A nanobody against a cyanobacterial translational repressor

An arginine projected from a strand of the target, the cytotoxic translational repressor of a toxin-antitoxin stability system from Cyanophyceae, placing a positive charge in a site rich in hydrophobic side chains. Every structure here was computed, and every effect came from comparing predicted interfaces rather than from measurement.

Target sequence: MSLEVRYARSFLIDLKNLEPSAYERVYDFIFTEFTDKWQMRSLPELRRLDNDGIFHRFTLDNYLIGIEIRGEIIKFLRVIPMPDV

Starting nanobody: QVQLVETGGGLVQPGGSLRLSCTASGFTFDNYEDNWVRQAPGKGLEWLSGILVKSGSTSYADSVKGRFTISRDNAKNTLYLQMNSLQPDDTAVYFCARLDIEIFTSPTPDGLYWGQGTQVTVSS

Computed backbone of the complex, before any changes:
């Protein structure tokens, strides 16, 4: 059974609100790099956030990305820029 | 008001150790992930370690696994990072960050909180 990727409305809104270079980086990751390599090793910060193993987050450069995993469906929930410090 | 305050940075020789502290105040829930993140000169942010406040479950980046240890003192609402075997490449500003896990289910801007950072310099 193939992996299926979904996108929450909140994720798409977050994407639209990113600065252009940030949008390009996240877009390229989600729609190019991720689809080539389902098991991401680049940022080993993929971390389960709940006991049921449904919600996860990972970090891409300066962005925190939340996902929901249910069986073979992965849903992108949010992309949150971390403040430049 | 919520606040995170880091302490414990400084200058250390290669091979040395430091313990960073981050004290949290003003928070009313415990459904958080507490994290350490660093930024080396001229580089982006690098996540190092996280701990779930409620369960105590920990995780580490491969680059620091075995050398760094995250912990919490829940009575003091204080997050720690024990750093051993420090090398020049560990030179950075270290930040604590608190993630409200609800940020992923709610359109709120107030779910990720940062401290001011503390400088760690590893040099001869």
């Amino acid at each position: 059974m193939s992996l299926e990727v979904r996108y929450a409305r909140s994720f798409l809104i977050d994407l639209k609100n990113l600065e252009p270079s940030a949008y390009e980086r996240v877009y390229d990751f989600i729609f190019t790099e991720f689809t080539d390599k389902w098991q991401m090793r680049s940022l080993p910060e993929l971390r389960r956030l709940d006991n049921d193993g449904i919600f996860h987050r990972f970090t891409l450069d300066n962005y925190l990305i939340g996902i929901e995993i249910r069986g073979e469906i992965i849903k992108f929930l949010r992309v949150i820029p971390m403040p430049d410090v | 008001q919520v606040q995170l305050v880091e302490t414990g940075g400084g200058l250390v020789q290669p091979g040395g150790s430091l313990r960073l502290s981050c004290t949290a105040s003003g928070f009313t829930f415990d459904n958080y992930e507490d994290n350490w993140v660093r930024q080396a000169p001229g580089k982006g942010l690098e996540w190092l370690s996280g701990i779930l406040v409620k369960s105590g479950s920990t995780s580490y980046a491969d680059s620091v696994k075995g050398r760094f240890t995250i912990s919490r003192d829940n009575a003091k609402n204080t997050l720690y990072l024990q750093m051993n075997s420090l090398q020049p490449d560990d030179t950075a500003v270290y930040f604590c960050a608190r993630l409200d896990i609800e940020i992923f289910t709610s359109p709120t801007p107030d779910g990720l909180y940062w401290g001011q950072g503390t400088q760690v310099t590893v040099s001869s």

Numbering runs sequentially along each chain, not by an antibody scheme. That arginine, Arg57, initially formed a salt bridge with Glu33 in the binder's CDR1. The binder's CDR3 lay against target Leu49, Phe55, Leu64 and Ile80 and made backbone hydrogen bonds to target Arg78. All mutations were in the binder.

1. The CDR3 pair I103A and F104L was predicted to stabilize binding, and the mutant became the working design. Binder Ala103 kept the backbone hydrogen bond to target Arg78 but gave up Ile80. Where phenylalanine had touched target Leu49, Arg57, Gly66 and Arg78, leucine retained only Arg78. Less bulk may have let the loop settle more comfortably, although neither mutation was tested alone.

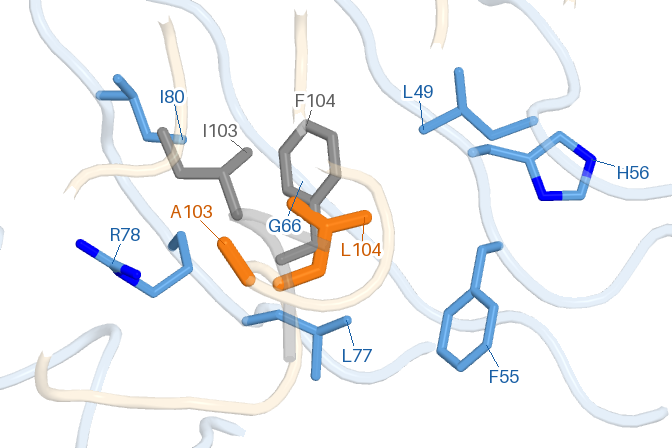
F104L and I103A, with old side chains gray, new ones orange and target residues, including Leu49, Arg78 and Ile80, blue. Throughout, dashed lines are the polar contacts of just the one model drawn; the text counts only contacts that most of the models share.

2. With L52V, the binder was expected to grip the target about as well as before, and the working design stood. Valine met target Leu49 as leucine had, suggesting that a shorter hydrophobic side chain sufficed at this CDR2 position.

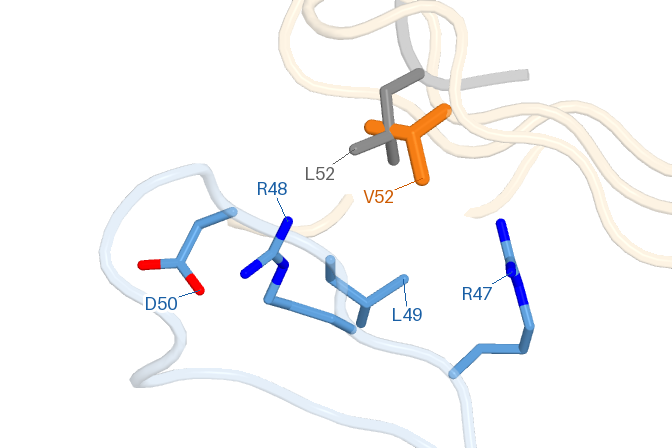
L52V beside target Arg47, Arg48, Leu49 and Asp50.

3. The Y32T mutant performed better in the prediction than the working design and replaced it. Neither tyrosine nor threonine at this CDR1 position made steady contact with the target, so the contacts did not explain the gain.

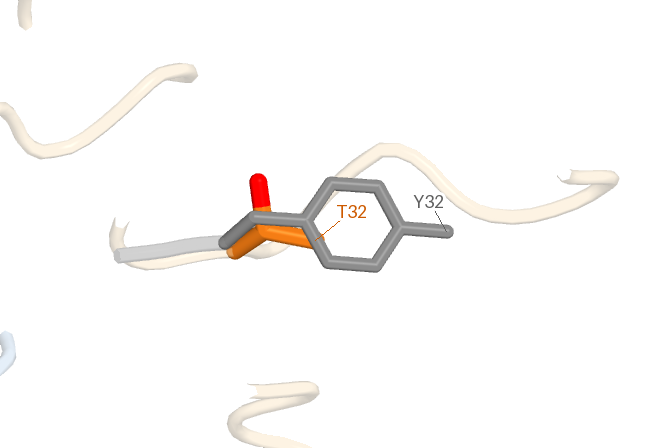
Y32T, with no target residue close enough to draw.

4. According to the model, S55M with I101V probably impaired recognition, and both were dropped. In CDR2, binder Ser55 had grazed target Asn51, whereas methionine lay against Asp50 and Asn51. In CDR3, binder Val101 kept the contact with target Leu49. A greasy side chain beside polar residues, or a smaller one against the leucine, could have been responsible.

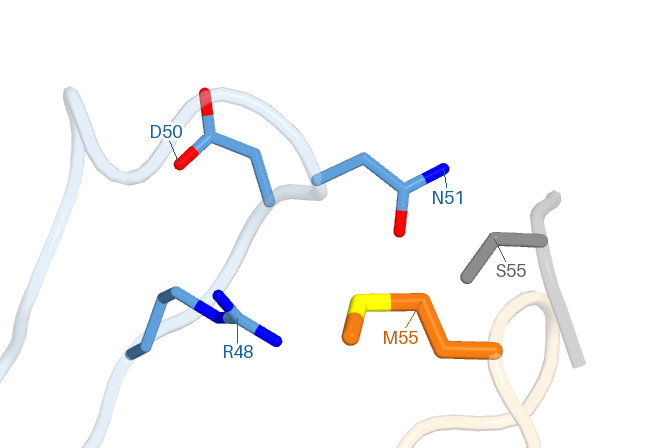
S55M near target Arg48, Asp50 and Asn51.

5. E33W and L112W together greatly weakened predicted binding and were discarded. Binder Glu33 had paired with target Arg57 and touched Leu49, while Leu112 in CDR3 had rested on target Ile80. The mutant could not be placed reliably, leaving its contacts unknown.

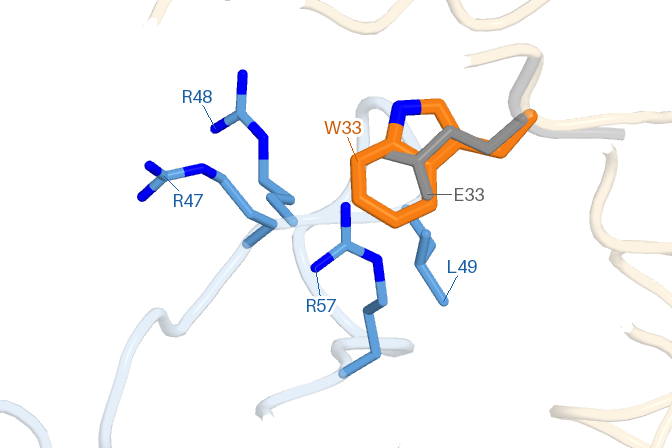
E33W superimposed on the earlier design's pose, near target Arg47, Leu49 and Arg57.

6. E33W alone was computed to be strongly destabilizing for binding and was not kept. Again no dependable binding geometry emerged, so this mutation was enough to do the damage without L112W. Tryptophan could not replace the salt bridge to target Arg57, and its bulk may have added to the cost.

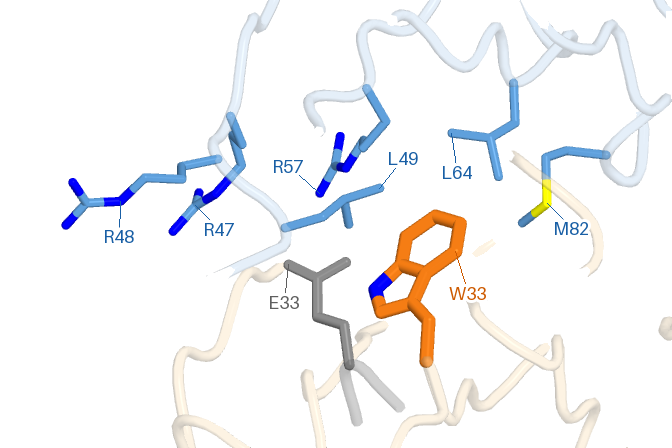
E33W among target Arg47, Leu49, Arg57 and Leu64.

7. With T105D and P109Q in CDR3, the modelled grip was worse, and the working design stayed. Binder Thr105 had leaned on target Phe55, and binder Pro109 had brushed target Arg78. The mutant's placement was uncertain. A carboxylate may have suited the aromatic neighbour poorly, or losing proline may have loosened the loop.

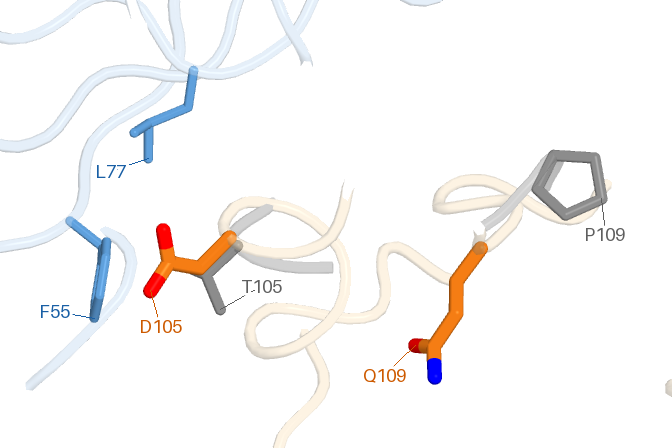
T105D and P109Q with target Phe55 and Leu77.

8. The mutant carrying E33M, L104F and T108V was predicted to perform far worse than the working design and was set aside. Beforehand, the glutamate had paired with target Arg57, the leucine had touched target Gly66 and Arg78, and the threonine had made a backbone hydrogen bond to that same Arg78. No trustworthy complex emerged. Loss of the charge was a plausible cause, though not an isolated one.

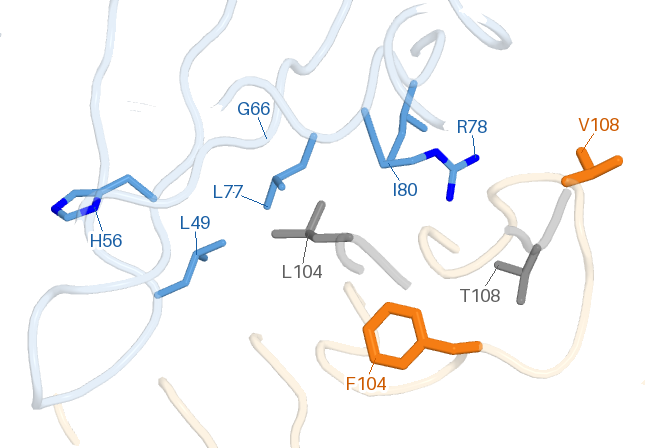
L104F and T108V superimposed on the earlier design's pose, near target Gly66, Arg78 and Ile80.

9. By the model's account, S55D with D100P probably enhanced recognition, and both entered the working design. Binder Asp55 formed a salt bridge with target Arg48 and sat against Asn51, which serine had only skimmed. Binder Ser57 also gained a hydrogen bond to target Arg48, while some CDR3 packing was lost. Binder position 100 had no steady contact before or after. Charge pairing may have helped, as may stiffening of CDR3 by proline.

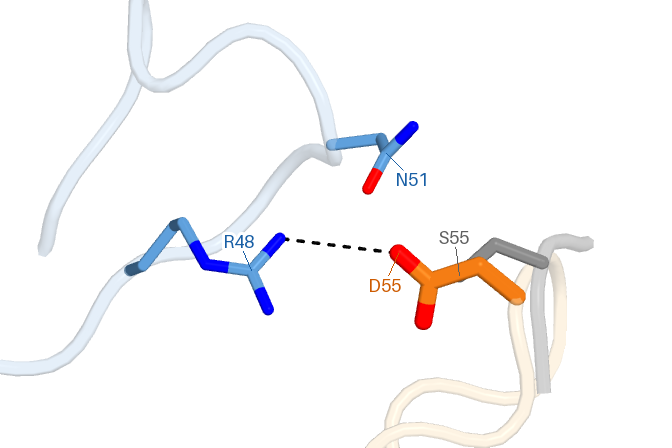
S55D beside target Arg48 and Asn51.

10. A103I and L104F, which restored the starting residues, sharply weakened computed binding and were rejected. Isoleucine regained target Ile80. Phenylalanine kept target Leu49 and Gly66 but exchanged the leucine's contacts with Arg57, Leu64 and Ile80 for Leu77 and Arg78. As in the first mutant, the smaller pair appeared to fit these strands better.

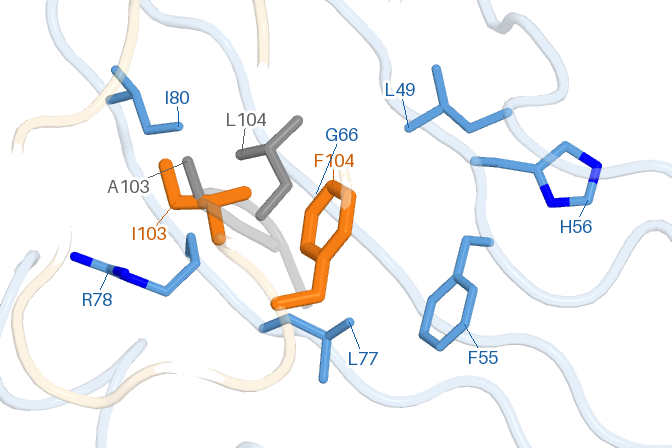
L104F and A103I near target Leu49, Leu77, Arg78 and Ile80, with the old binder superimposed on the new pose.

11. For E33Q, S106Y and P107Q, the predicted verdict was severe destabilization of binding, and none was retained. In CDR3, Ser106 had made a backbone hydrogen bond to target Arg78, and the proline had lightly touched target Ser10 and Arg78. The new contacts could not be assigned. Glutamine resembles glutamate but lacks its charge, which again pointed to the salt bridge with target Arg57, although the other mutations may have contributed.

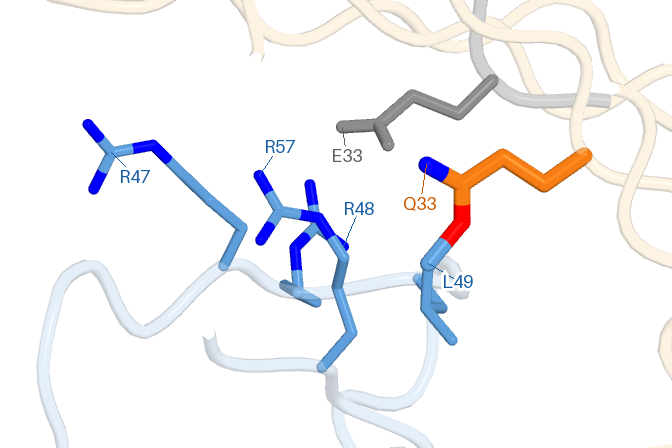
E33Q near target Arg47, Arg48, Leu49 and Arg57.

12. With S57G, T58I and S106R, the binder was predicted to grip better, and it became the working design. In CDR2, Gly57 lost the serine's hydrogen bond to target Arg48 and just reached Asn51, while binder position 58 still made no steady contact. Binder Arg106 preserved the backbone bond to target Arg78. Elsewhere, binder Leu99 and Pro107 gained packing against target Leu64 and Ser10, respectively, perhaps offsetting the loss of the salt bridge from binder Asp55.

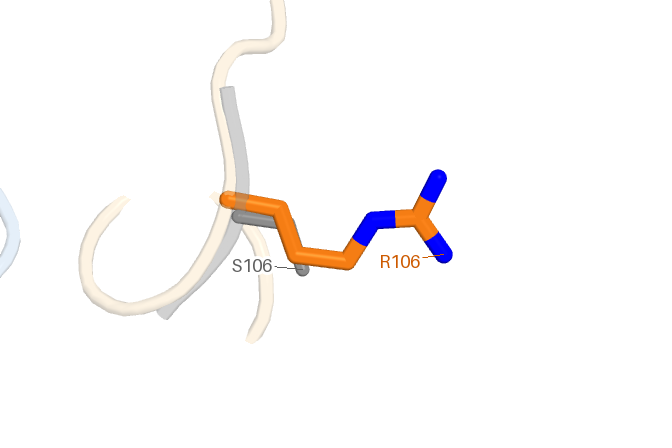
S106R, with no target residue near enough to show.

13. E33W, tried in this new background, performed far worse in the model than the working design and was again discarded. The glutamate had still been paired with target Arg57, and the mutant found no convincing position. The intervening gains had apparently not made that residue dispensable.

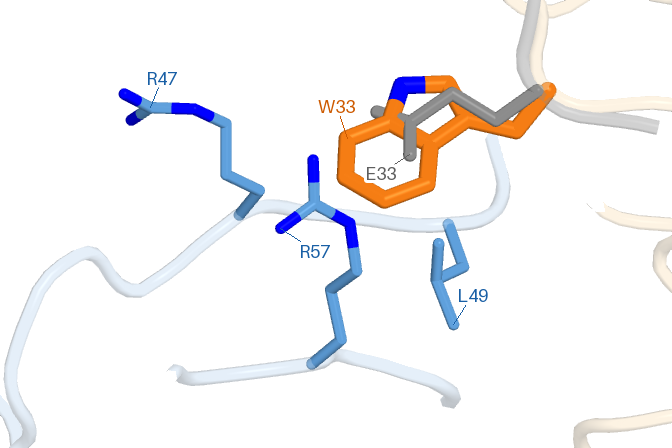
E33W superimposed on the earlier design's pose, with target Arg47, Leu49 and Arg57.

14. The model indicated that L52D, D55E and L104F probably impaired recognition severely, so the working design was unchanged. Binder Leu52 had covered target Leu49 and Asp50, binder Asp55 had hydrogen-bonded to the backbone of target Asn51, and binder Leu104 had nestled among target Leu49, Arg57, Leu64, Gly66 and Ile80. With no reliable structure for the mutant, a charge against the target's leucine, an overlong acid and a bulky ring all remained possible causes.

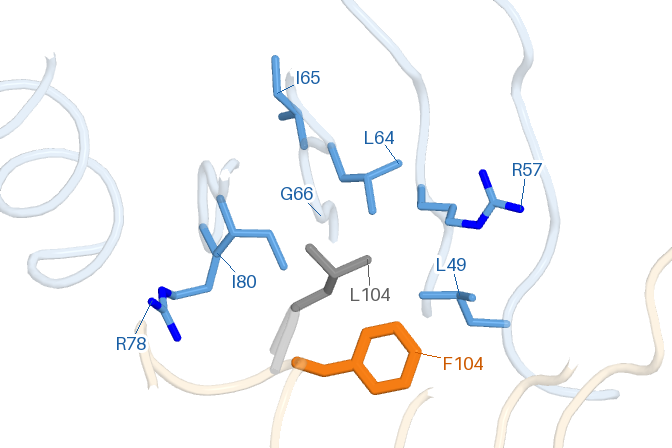
L104F superimposed on the earlier design's pose, among target Leu49, Arg57, Leu64, Gly66 and Ile80.

15. F29S and D30S in CDR1 strengthened predicted binding and were carried forward. Neither position touched the target steadily before or after, so any effect was presumably indirect.

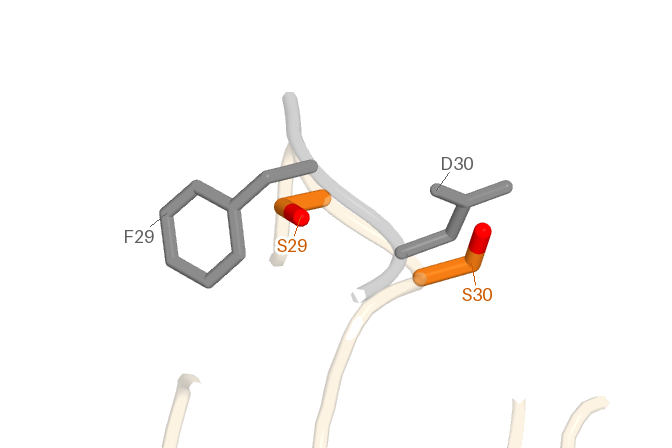
F29S and D30S, with no target residue within drawing range.

16. The reversions D55S, A103I and L104F were computed to destabilize binding greatly and were not adopted. Serine lost the hydrogen bond to the backbone of target Asn51. Isoleucine touched target Arg78 and Ile80, while phenylalanine gained Arg78 but lost Arg57 and Leu64. Binder positions 103 and 106 both lost their backbone bonds to target Arg78, suggesting that the larger pair displaced CDR3. New polar contacts with target Arg47 did not compensate.

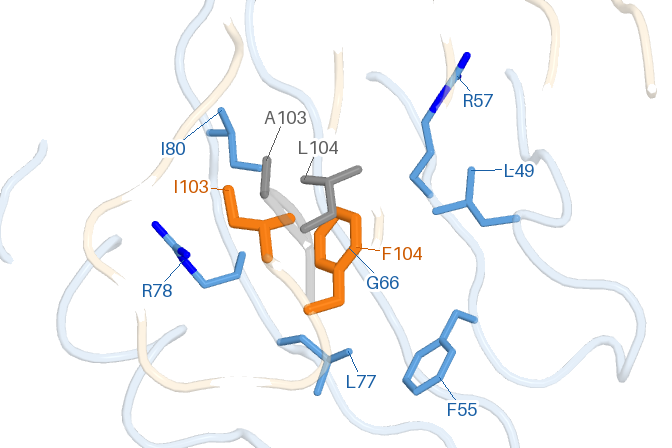
L104F and A103I near target Leu49, Arg57, Arg78 and Ile80.

The best design was the fifteenth mutant, which was predicted to bind far better than the starting nanobody. It carried F29S, D30S, Y32T, S55D, S57G, T58I, D100P, I103A, F104L and S106R.

Final sequence: QVQLVETGGGLVQPGGSLRLSCTASGFTSSNTEDNWVRQAPGKGLEWLSGILVKDGGISYADSVKGRFTISRDNAKNTLYLQMNSLQPDDTAVYFCARLPIEALTRPTPDGLYWGQGTQVTVSS

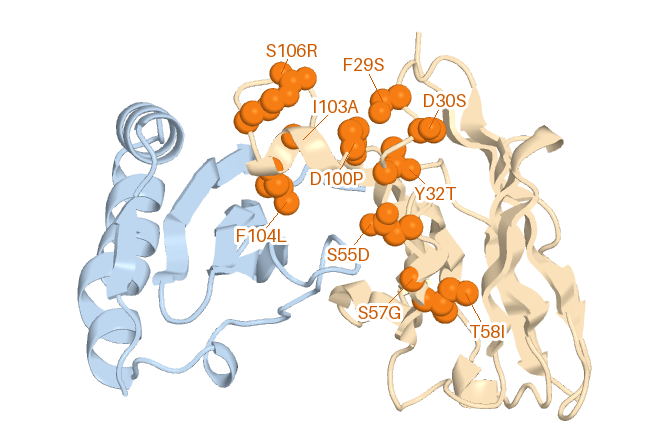
The final complex, with the target pale blue, the binder pale orange and side chains that differ from the start as orange spheres.

The predictions favored a binder with glutamate at position 33 facing target Arg57, and a compact Ala103 and Leu104 pair against the target's strands, with backbone hydrogen bonds from binder positions 103 and 106 to target Arg78. The best design also offered aliphatic side chains at 52 and 101 to target Leu49, aspartate at 55 to target Asn51, and threonine at 105 to target Phe55 and Leu77. Its framework residues Leu45, Phe95 and Trp114, never varied, met target Val85.

The predictions disfavored every mutant that replaced binder Glu33 or restored Phe104, although the latter was never tested alone. Aspartate at binder position 52 or 105 and methionine at 55 were also suspect, having appeared only in losing combinations. Overall, the modelled site rewarded matched charge and modest side chains more than added bulk.